# Editing an antibody Fv against Hfq

The target is the bacterial RNA chaperone Hfq: MNKPNINIQDGFLFQSLKDARAMELELVTGKRLEGRIRRFDRFAVVLEAHGREVLIYKHAIATIATAAPEA

The starting Fv, with heavy (HC) and light (LC) chains each numbered sequentially: VH: EVQLVESGAEVKKPGSSVKVSCKASGDTFSNAFISWVRQAPGQGLEWMGGIMLIIGTPNYAQKFQGRVTITADESTSTAYMELSSLRSEDTAVYYCARESPSALFGPNPPDTTVVWGQGTTVTVSS VL: QSALTQPASVSGSLGQSVTISCTGSSSDVEGFYIISWYQQHPGKAPNLMIYDTFRASGVSNRFSGSKSGNTASLTISGLQAEDEADYYCSSRIDSSTDVFGGGTKLTVL

Predicted complex (target, then binder):
């Protein structure tokens, strides 16, 4: 088996899926989306929000963070 | 529109090396991944390795580690795959494929655009 | 080298539907990666059909993809003679490494 080429981005994404964390994605347009990341590959992230899945290309994402606690 | 053109068919002896080229024409870089995939006669697709063009560092399937070298020349829009210590089991069609995301916005469903070369037949015989 | 398991062959009659499965070895690893589907006719390069669950540009709506856990499925409805081909699923082990399933030969009866 080839030794995996692990980077910080993949590790962050993998852990967020494993923990099923609510995440906030800010797009380069300034739009913010909140949901749970379900799948990814080298180019894209699939986010589940409000009972539907959205495929978002990574080049359109400015930041990925854990969702802020609700007051 | 991107097209990938691979170098011509090759006949090789066991123990030699082969270097296949894959030239992109049309719209060319930078957020793309070039894969090398081979297919032995009557067999399935087998990923050999690939390179993210913007990074320039190749990754190889474990089976080919130590025998395969993947490079890219940005100035000529050409990727290369070299396989050494050839055996008869390396007889196959060798494909290059360029993966890149589709346009970010629009009414079309999102997809990753994938363009394949025509394949290069490499025959290894004694 | 493949961690993705596909049936070796499936068959269906003209006008019927078939489903081809692609199962990863671990639900908490392969379940986290996007699966793509390729069609390959004899003597030709593969052609992308489905990226995740979305059809690639120009692909008939008779083709649909789904994924549940570590199993992805390609469903082809209204089978036509030209659907007879080999079908491969593909995913990544990490962001830089791909794997293909073993392939499924679809025979249209």
């Amino acid at each position: 088996m080839n030794k995996p080429n692990i980077n910080i981005q993949d590790g962050f994404l993998f852990q967020s899926l494993k923990d099923a964390r609510a995440m906030e994605l800010e797009l380069v347009t300034g739009k913010r989306l909140e949901g749970r990341i379900r799948r990814f590959d080298r180019f894209a992230v699939v986010l589940e929000a409000h009972g539907r899945e959205v495929l978002i290309y990574k080049h359109a994402i400015a930041t990925i963070a854990t969702a802020a606690p609700e007051a | 529109e991107v097209q990938l053109v691979e170098s011509g068919a090759e006949v090789k002896k066991p123990g030699s090396s082969v270097k296949v080229s894959c030239k992109a024409s049309g719209d060319t870089f930078s957020n793309a991944f070039i894969s090398w995939v081979r297919q032995a006669p009557g067999q399935g697709l087998e990923w050999m390795g690939g390179i993210m063009l913007i990074i320039g560092t190749p990754n190889y399937a474990q089976k080919f580690q130590g025998r395969v070298t993947i490079t890219a020349d940005e100035s000529t829009s050409t990727a290369y795959m070299e396989l050494s210590s050839l055996r008869s089991e390396d007889t196959a069609v060798y494909y290059c494929a360029r993966e890149s995301p589709s346009a970010l916005f629009g009414p079309n469903p999102p997809d990753t655009t994938v363009v394949w070369g025509q394949g290069t037949t490499v025959t290894v015989s004694s | 080298q493949s961690a993705l398991t596909q049936p070796a062959s499936v068959s269906g009659s003209l006008g019927q539907s078939v489903t081809i499965s692609c199962t990863g070895s671990s639900s908490d690893v392969e379940g986290f990666y996007i699966i793509s589907w390729y069609q390959q006719h004899p003597g030709k390069a593969p052609n992308l059909m489905i990226y995740d669950t979305f059809r690639a540009s120009g692909v008939s709506n008779r083709f649909s993809g789904s994924k549940s856990g570590n199993t992805a499925s390609l469903t082809i409805s209204g089978l036509q003679a030209e659907d007879e081909a080999d079908y491969y699923c593909s995913s990544r082990i990490d962001s830089s490494t791909d794997v293909f399933g073993g392939g499924t030969k679809l025979t249209v009866l």

All structures and effects on binding here are computational predictions, not measurements.

## LC F32D

LC F32, in CDR-L1, lies against target F14, L17 and K18 and shares a backbone hydrogen bond with F40. Aspartate is predicted to be harmful, so the starting Fv remains the template. The mutant cannot be placed reliably, but a charge probably suits this largely hydrophobic patch poorly.

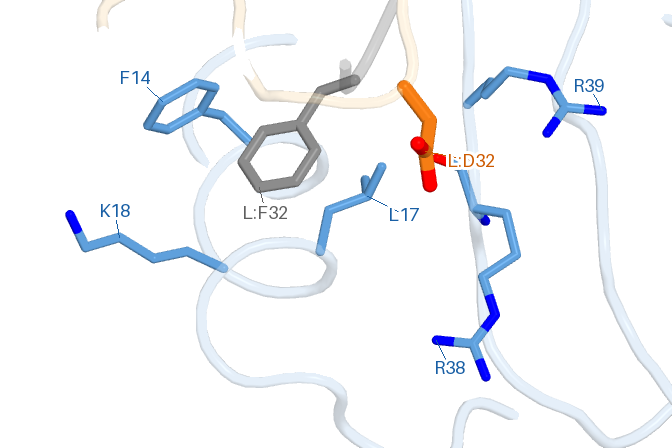
LC F32D on the template's pose (old side chain gray, new orange), with target F14, L17 and K18 in blue. Each close-up shows one of several predicted models, with close polar atoms joined by dashes; the description keeps to bonds found in a majority of the models.

## HC E99Q and HC P101A

In CDR-H3, HC E99 forms a salt bridge with target R42 and touches F43, while HC P101 meets target F43, Y57 and H59. Together the edits are predicted to be harmful. No dependable pose emerges, and neither edit can be blamed alone.

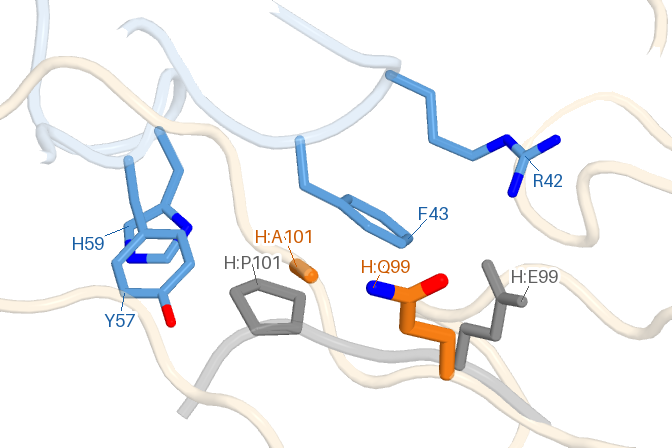
HC E99Q and P101A on the template's pose, with target R42, F43, Y57 and H59.

## LC I34R

LC I34, in CDR-L1, nestles among target R39, F40, D41, A44 and V46, bonding backbone to backbone with F40. Arginine is predicted to be very harmful. The pose is uncertain, but a long cation probably fits badly in this pocket beside target R39.

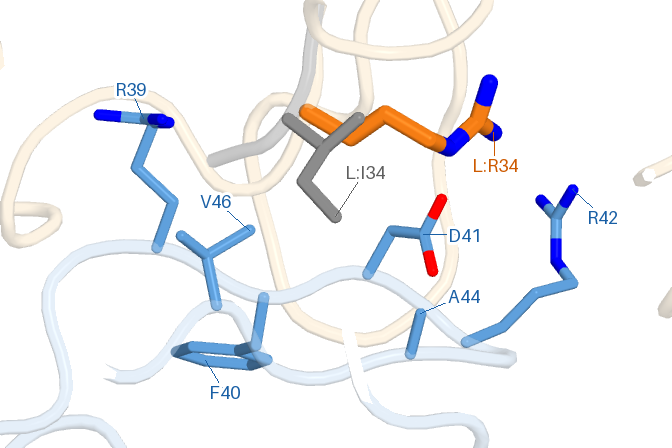
LC I34R on the template's pose, with target R39, F40, A44 and V46.

## LC R92L

LC R92, in CDR-L3, forms a salt bridge with target D41 but sits near the positive R42. Leucine is predicted to be helpful, and this mutant becomes the template. It packs against both target residues, while HC E99 loses its salt bridge. Relief from repulsion likely outweighs the lost charge pairs.

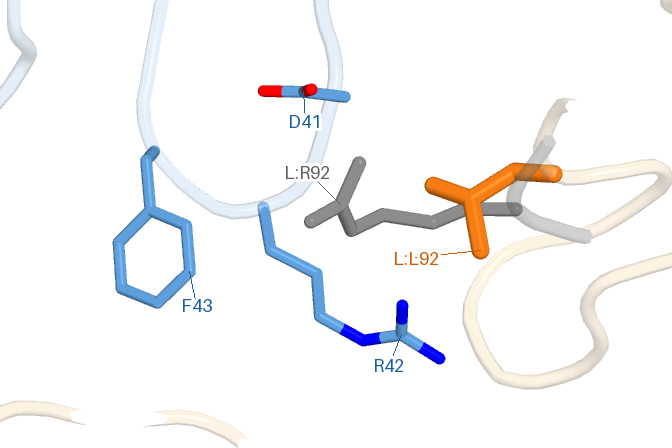
LC R92L with target D41, R42 and F43.

## HC F105L and HC N108D

Within CDR-H3, HC F105 rests on target L27 and T29, while HC N108 has no lasting contact. The pair is predicted to be helpful and joins the template. Leucine meets target V28 and A60, and aspartate grazes L55. The loop may seat better, though neither edit is tested alone.

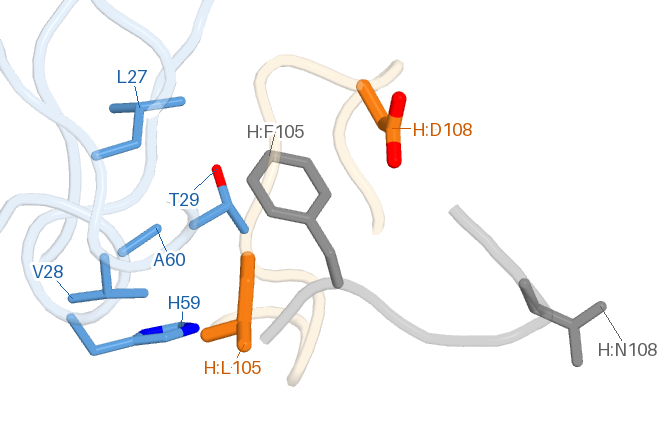
HC F105L and N108D with target L27, V28, T29 and A60.

## HC F33L and HC P101Y

HC F33, in CDR-H1, leans on target R42 and F43, and HC P101 on target F43, Y57 and H59. This combination is predicted to be very harmful. Without a trustworthy pose, disturbed packing around target F43 is only a plausible cause.

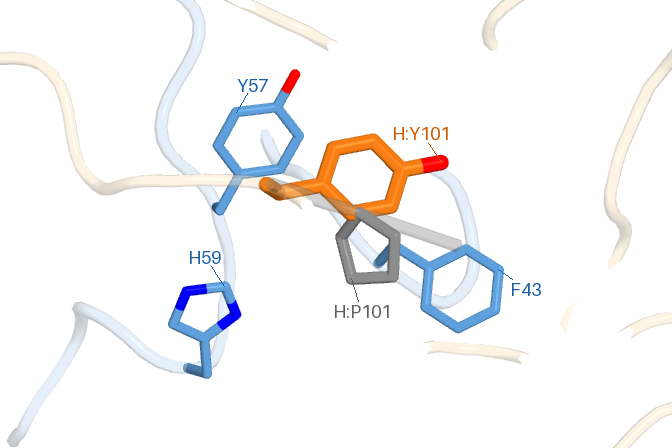
HC P101Y with target F43, Y57 and H59.

## LC Y33G and LC F54I

LC Y33, in CDR-L1, touches target F40, and LC F54, in CDR-L2, touches target L55. The predicted effect is very harmful. Isoleucine keeps its contact, but glycine only brushes target R39 and F40, and LC I34 loses its backbone hydrogen bond. A looser CDR-L1 could be responsible, although both edits may contribute.

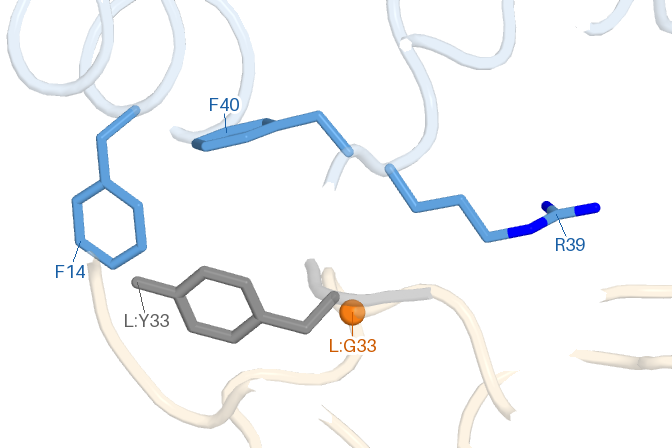
LC Y33G with target F14, R39 and F40.

## HC P107A

HC P107, in CDR-H3, contacts target V54. Alanine is predicted to be harmless but brings no gain, so the template stands. The contact disappears, suggesting that it contributes little.

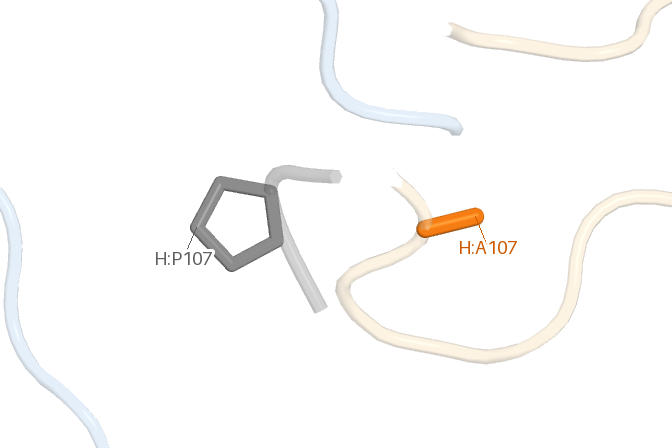
HC P107A, with the template laid onto the mutant's pose.

## LC L92G

LC L92 sits against target D41 and R42. Removing its side chain is predicted to be harmful. Glycine holds neither contact, and although HC E99 regains its salt bridge, leucine's packing appears to matter more.

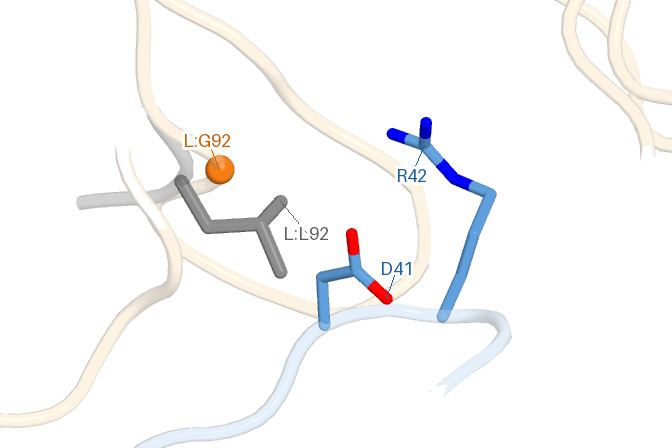
LC L92G with target D41 and R42.

## HC S102M

HC S102, in CDR-H3, touches target Y57 and makes a backbone hydrogen bond to H59. Methionine is predicted to be harmful. It only skims both residues, perhaps because its bulk keeps the loop from settling close.

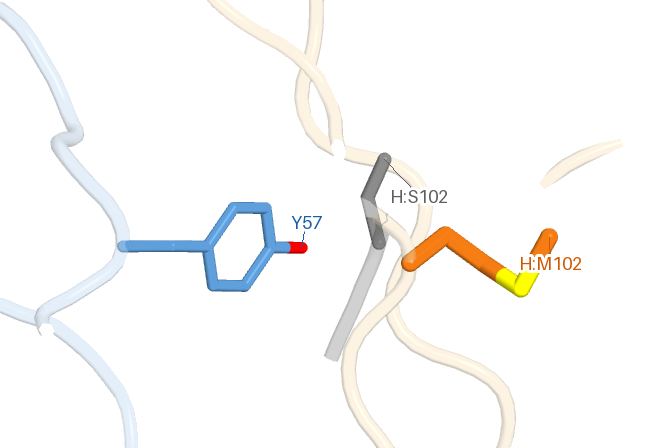
HC S102M with target Y57.

## LC Y33Q

LC Y33, which rests on target F40, now changes alone. Glutamine is predicted to be very harmful. It makes no stable contact, and LC F32 and I34 both lose their backbone hydrogen bonds to target F40. The ring seems to hold its neighbors in place.

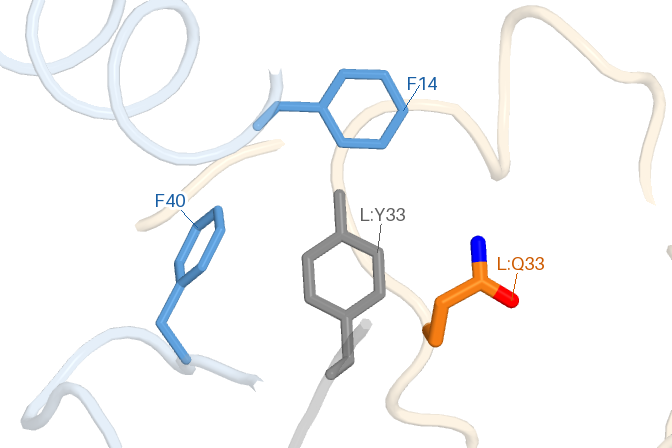
LC Y33Q with target F14 and F40.

## LC F32V and LC L92Y

LC F32 covers target F14, L17 and K18 and bonds to F40, while LC L92 meets target D41 and R42. Changing both is predicted to be very harmful. The pose shifts, with valine disengaged and tyrosine against target F40, D41 and R42. Lost packing, added bulk or both may be responsible.

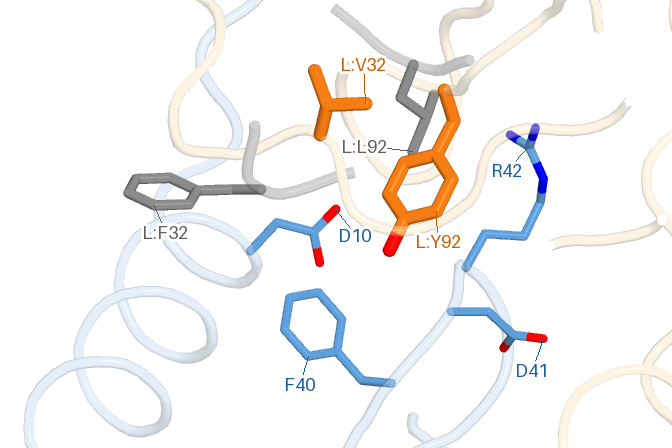
LC F32V and L92Y with target D10, F40, D41 and R42, the template laid onto the mutant's pose.

## HC I55D

HC I55, in CDR-H2, has no persistent contact with the target. Aspartate is predicted to be helpful and is carried into the template. It makes no steady contact either, so the contacts leave this gain unexplained.

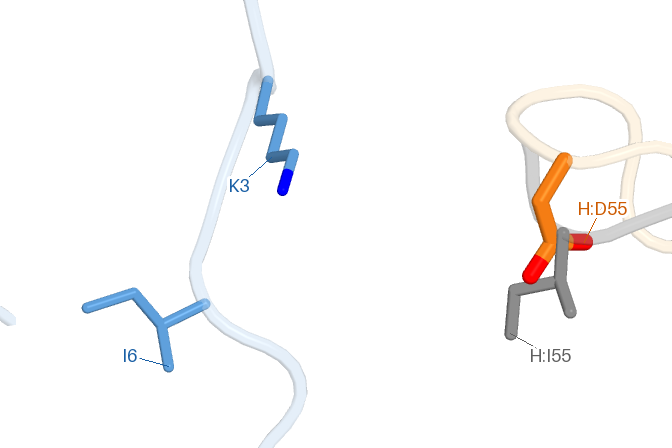
HC I55D with target K3 and I6.

## HC P101F and LC F32Q

HC P101 fits against target F43, Y57 and H59, and LC F32 against target F14, L17 and K18. The prediction for this pair is very harmful. Phenylalanine keeps proline's partners, but HC S102 and L104 lose backbone hydrogen bonds to target H59. Glutamine retains the backbone bond to target F40 yet packs only against L17. Either disturbance could account for the drop.

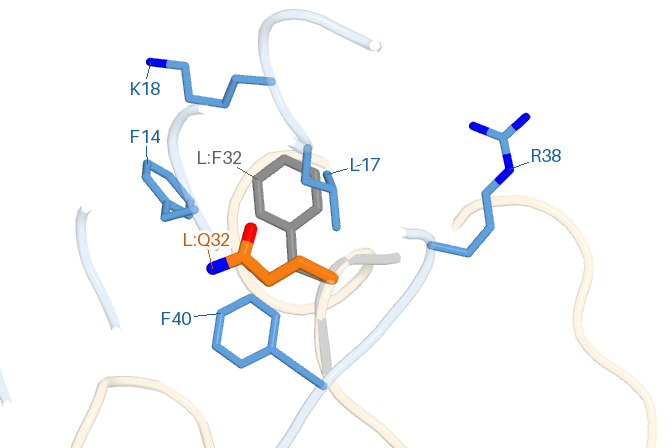
LC F32Q with target F14, L17, K18 and F40.

## LC Y33N

In the current template, LC Y33 touches both target F14 and F40. Asparagine is predicted to be very harmful. Those contacts vanish along with both flanking backbone bonds to target F40, again suggesting that the ring braces the loop.

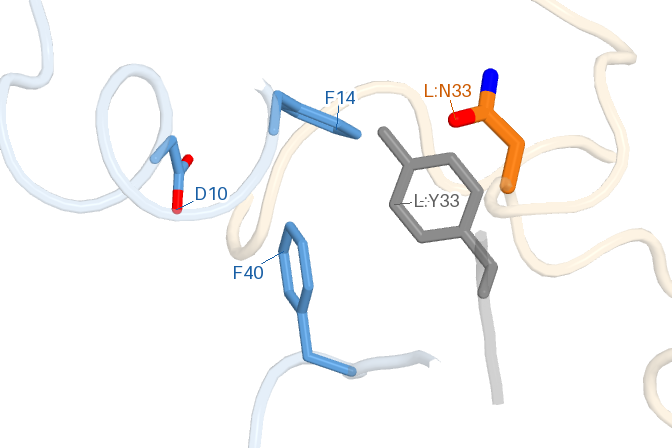
LC Y33N with target D10, F14 and F40.

## LC L92V

This edit shortens the leucine lying against target D41 and R42. It is predicted to be harmful. Valine hardly reaches either residue, so being hydrophobic is probably not enough without leucine's length.

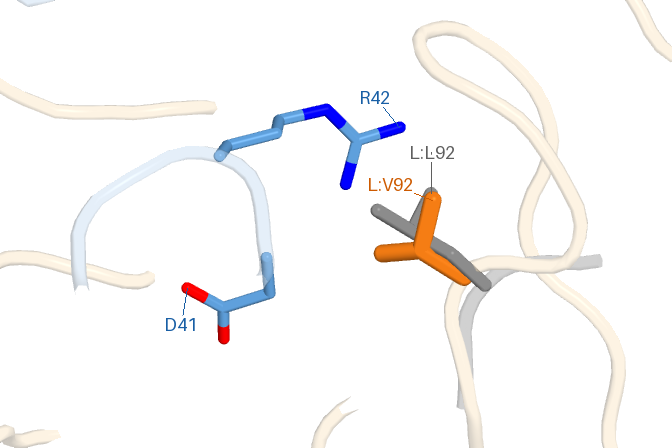
LC L92V with target D41 and R42.

## LC Y33F and LC I34T

LC Y33 contacts target F14 and F40, while LC I34 fills the pocket of target R39, F40, D41, A44 and V46. The two edits are predicted to be harmful. Phenylalanine preserves the ring contacts. Threonine adds a hydrogen bond to target D41 but gives up R39, A44 and V46. That lost packing is the likelier cause, though the edits are not separated.

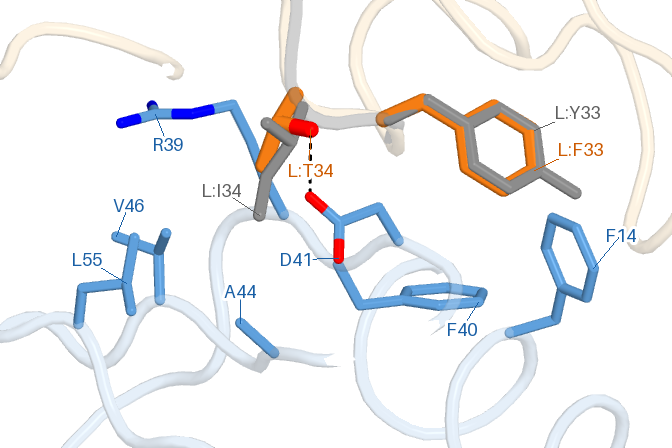
LC Y33F and I34T with target F14, F40, D41, A44 and V46.

## The final template

The best design carries LC R92L with HC I55D, F105L and N108D. Its interface is confidently modelled, and it is predicted to bind far better than the starting Fv.

Its sequence is: VH: EVQLVESGAEVKKPGSSVKVSCKASGDTFSNAFISWVRQAPGQGLEWMGGIMLIDGTPNYAQKFQGRVTITADESTSTAYMELSSLRSEDTAVYYCARESPSALLGPDPPDTTVVWGQGTTVTVSS VL: QSALTQPASVSGSLGQSVTISCTGSSSDVEGFYIISWYQQHPGKAPNLMIYDTFRASGVSNRFSGSKSGNTASLTISGLQAEDEADYYCSSLIDSSTDVFGGGTKLTVL

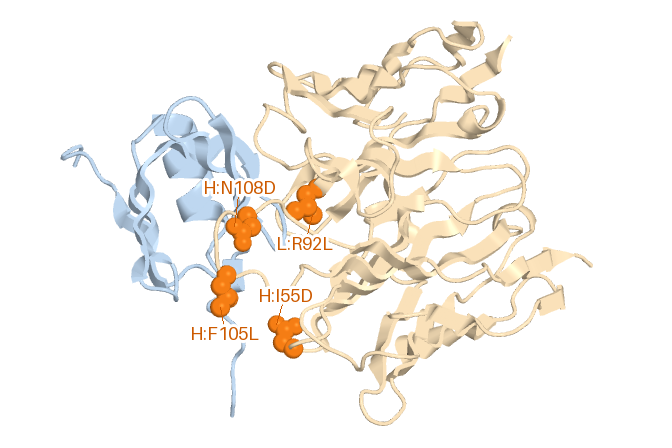
The final complex, with Hfq pale blue, the Fv pale orange and the edited side chains as orange spheres.

## What Hfq wants from a binder

The predictions favor a CDR-L1 that pairs its backbone with target F40 and packs nonpolar side chains around it: phenylalanine at LC 32, an aromatic ring at LC 33 and isoleucine at LC 34. Every mutant with a small, polar or charged replacement in this stretch fares worse. Beside target D41 and R42, leucine at LC 92 is favored over arginine, glycine and valine, apparently because it reaches both without adding a charge.

Around target F43, Y57 and H59, the predictions favor keeping HC F33, E99, P101 and S102 and avoiding extra bulk at the last two, although only HC S102 is tested alone. They also favor HC L105, against target V28 and A60, together with HC D108, and aspartate at HC 55 for no evident structural reason. HC 107 tolerates alanine. Overall, close nonpolar packing and intact backbone hydrogen bonds appear to count for more in predicted binding than an extra salt bridge.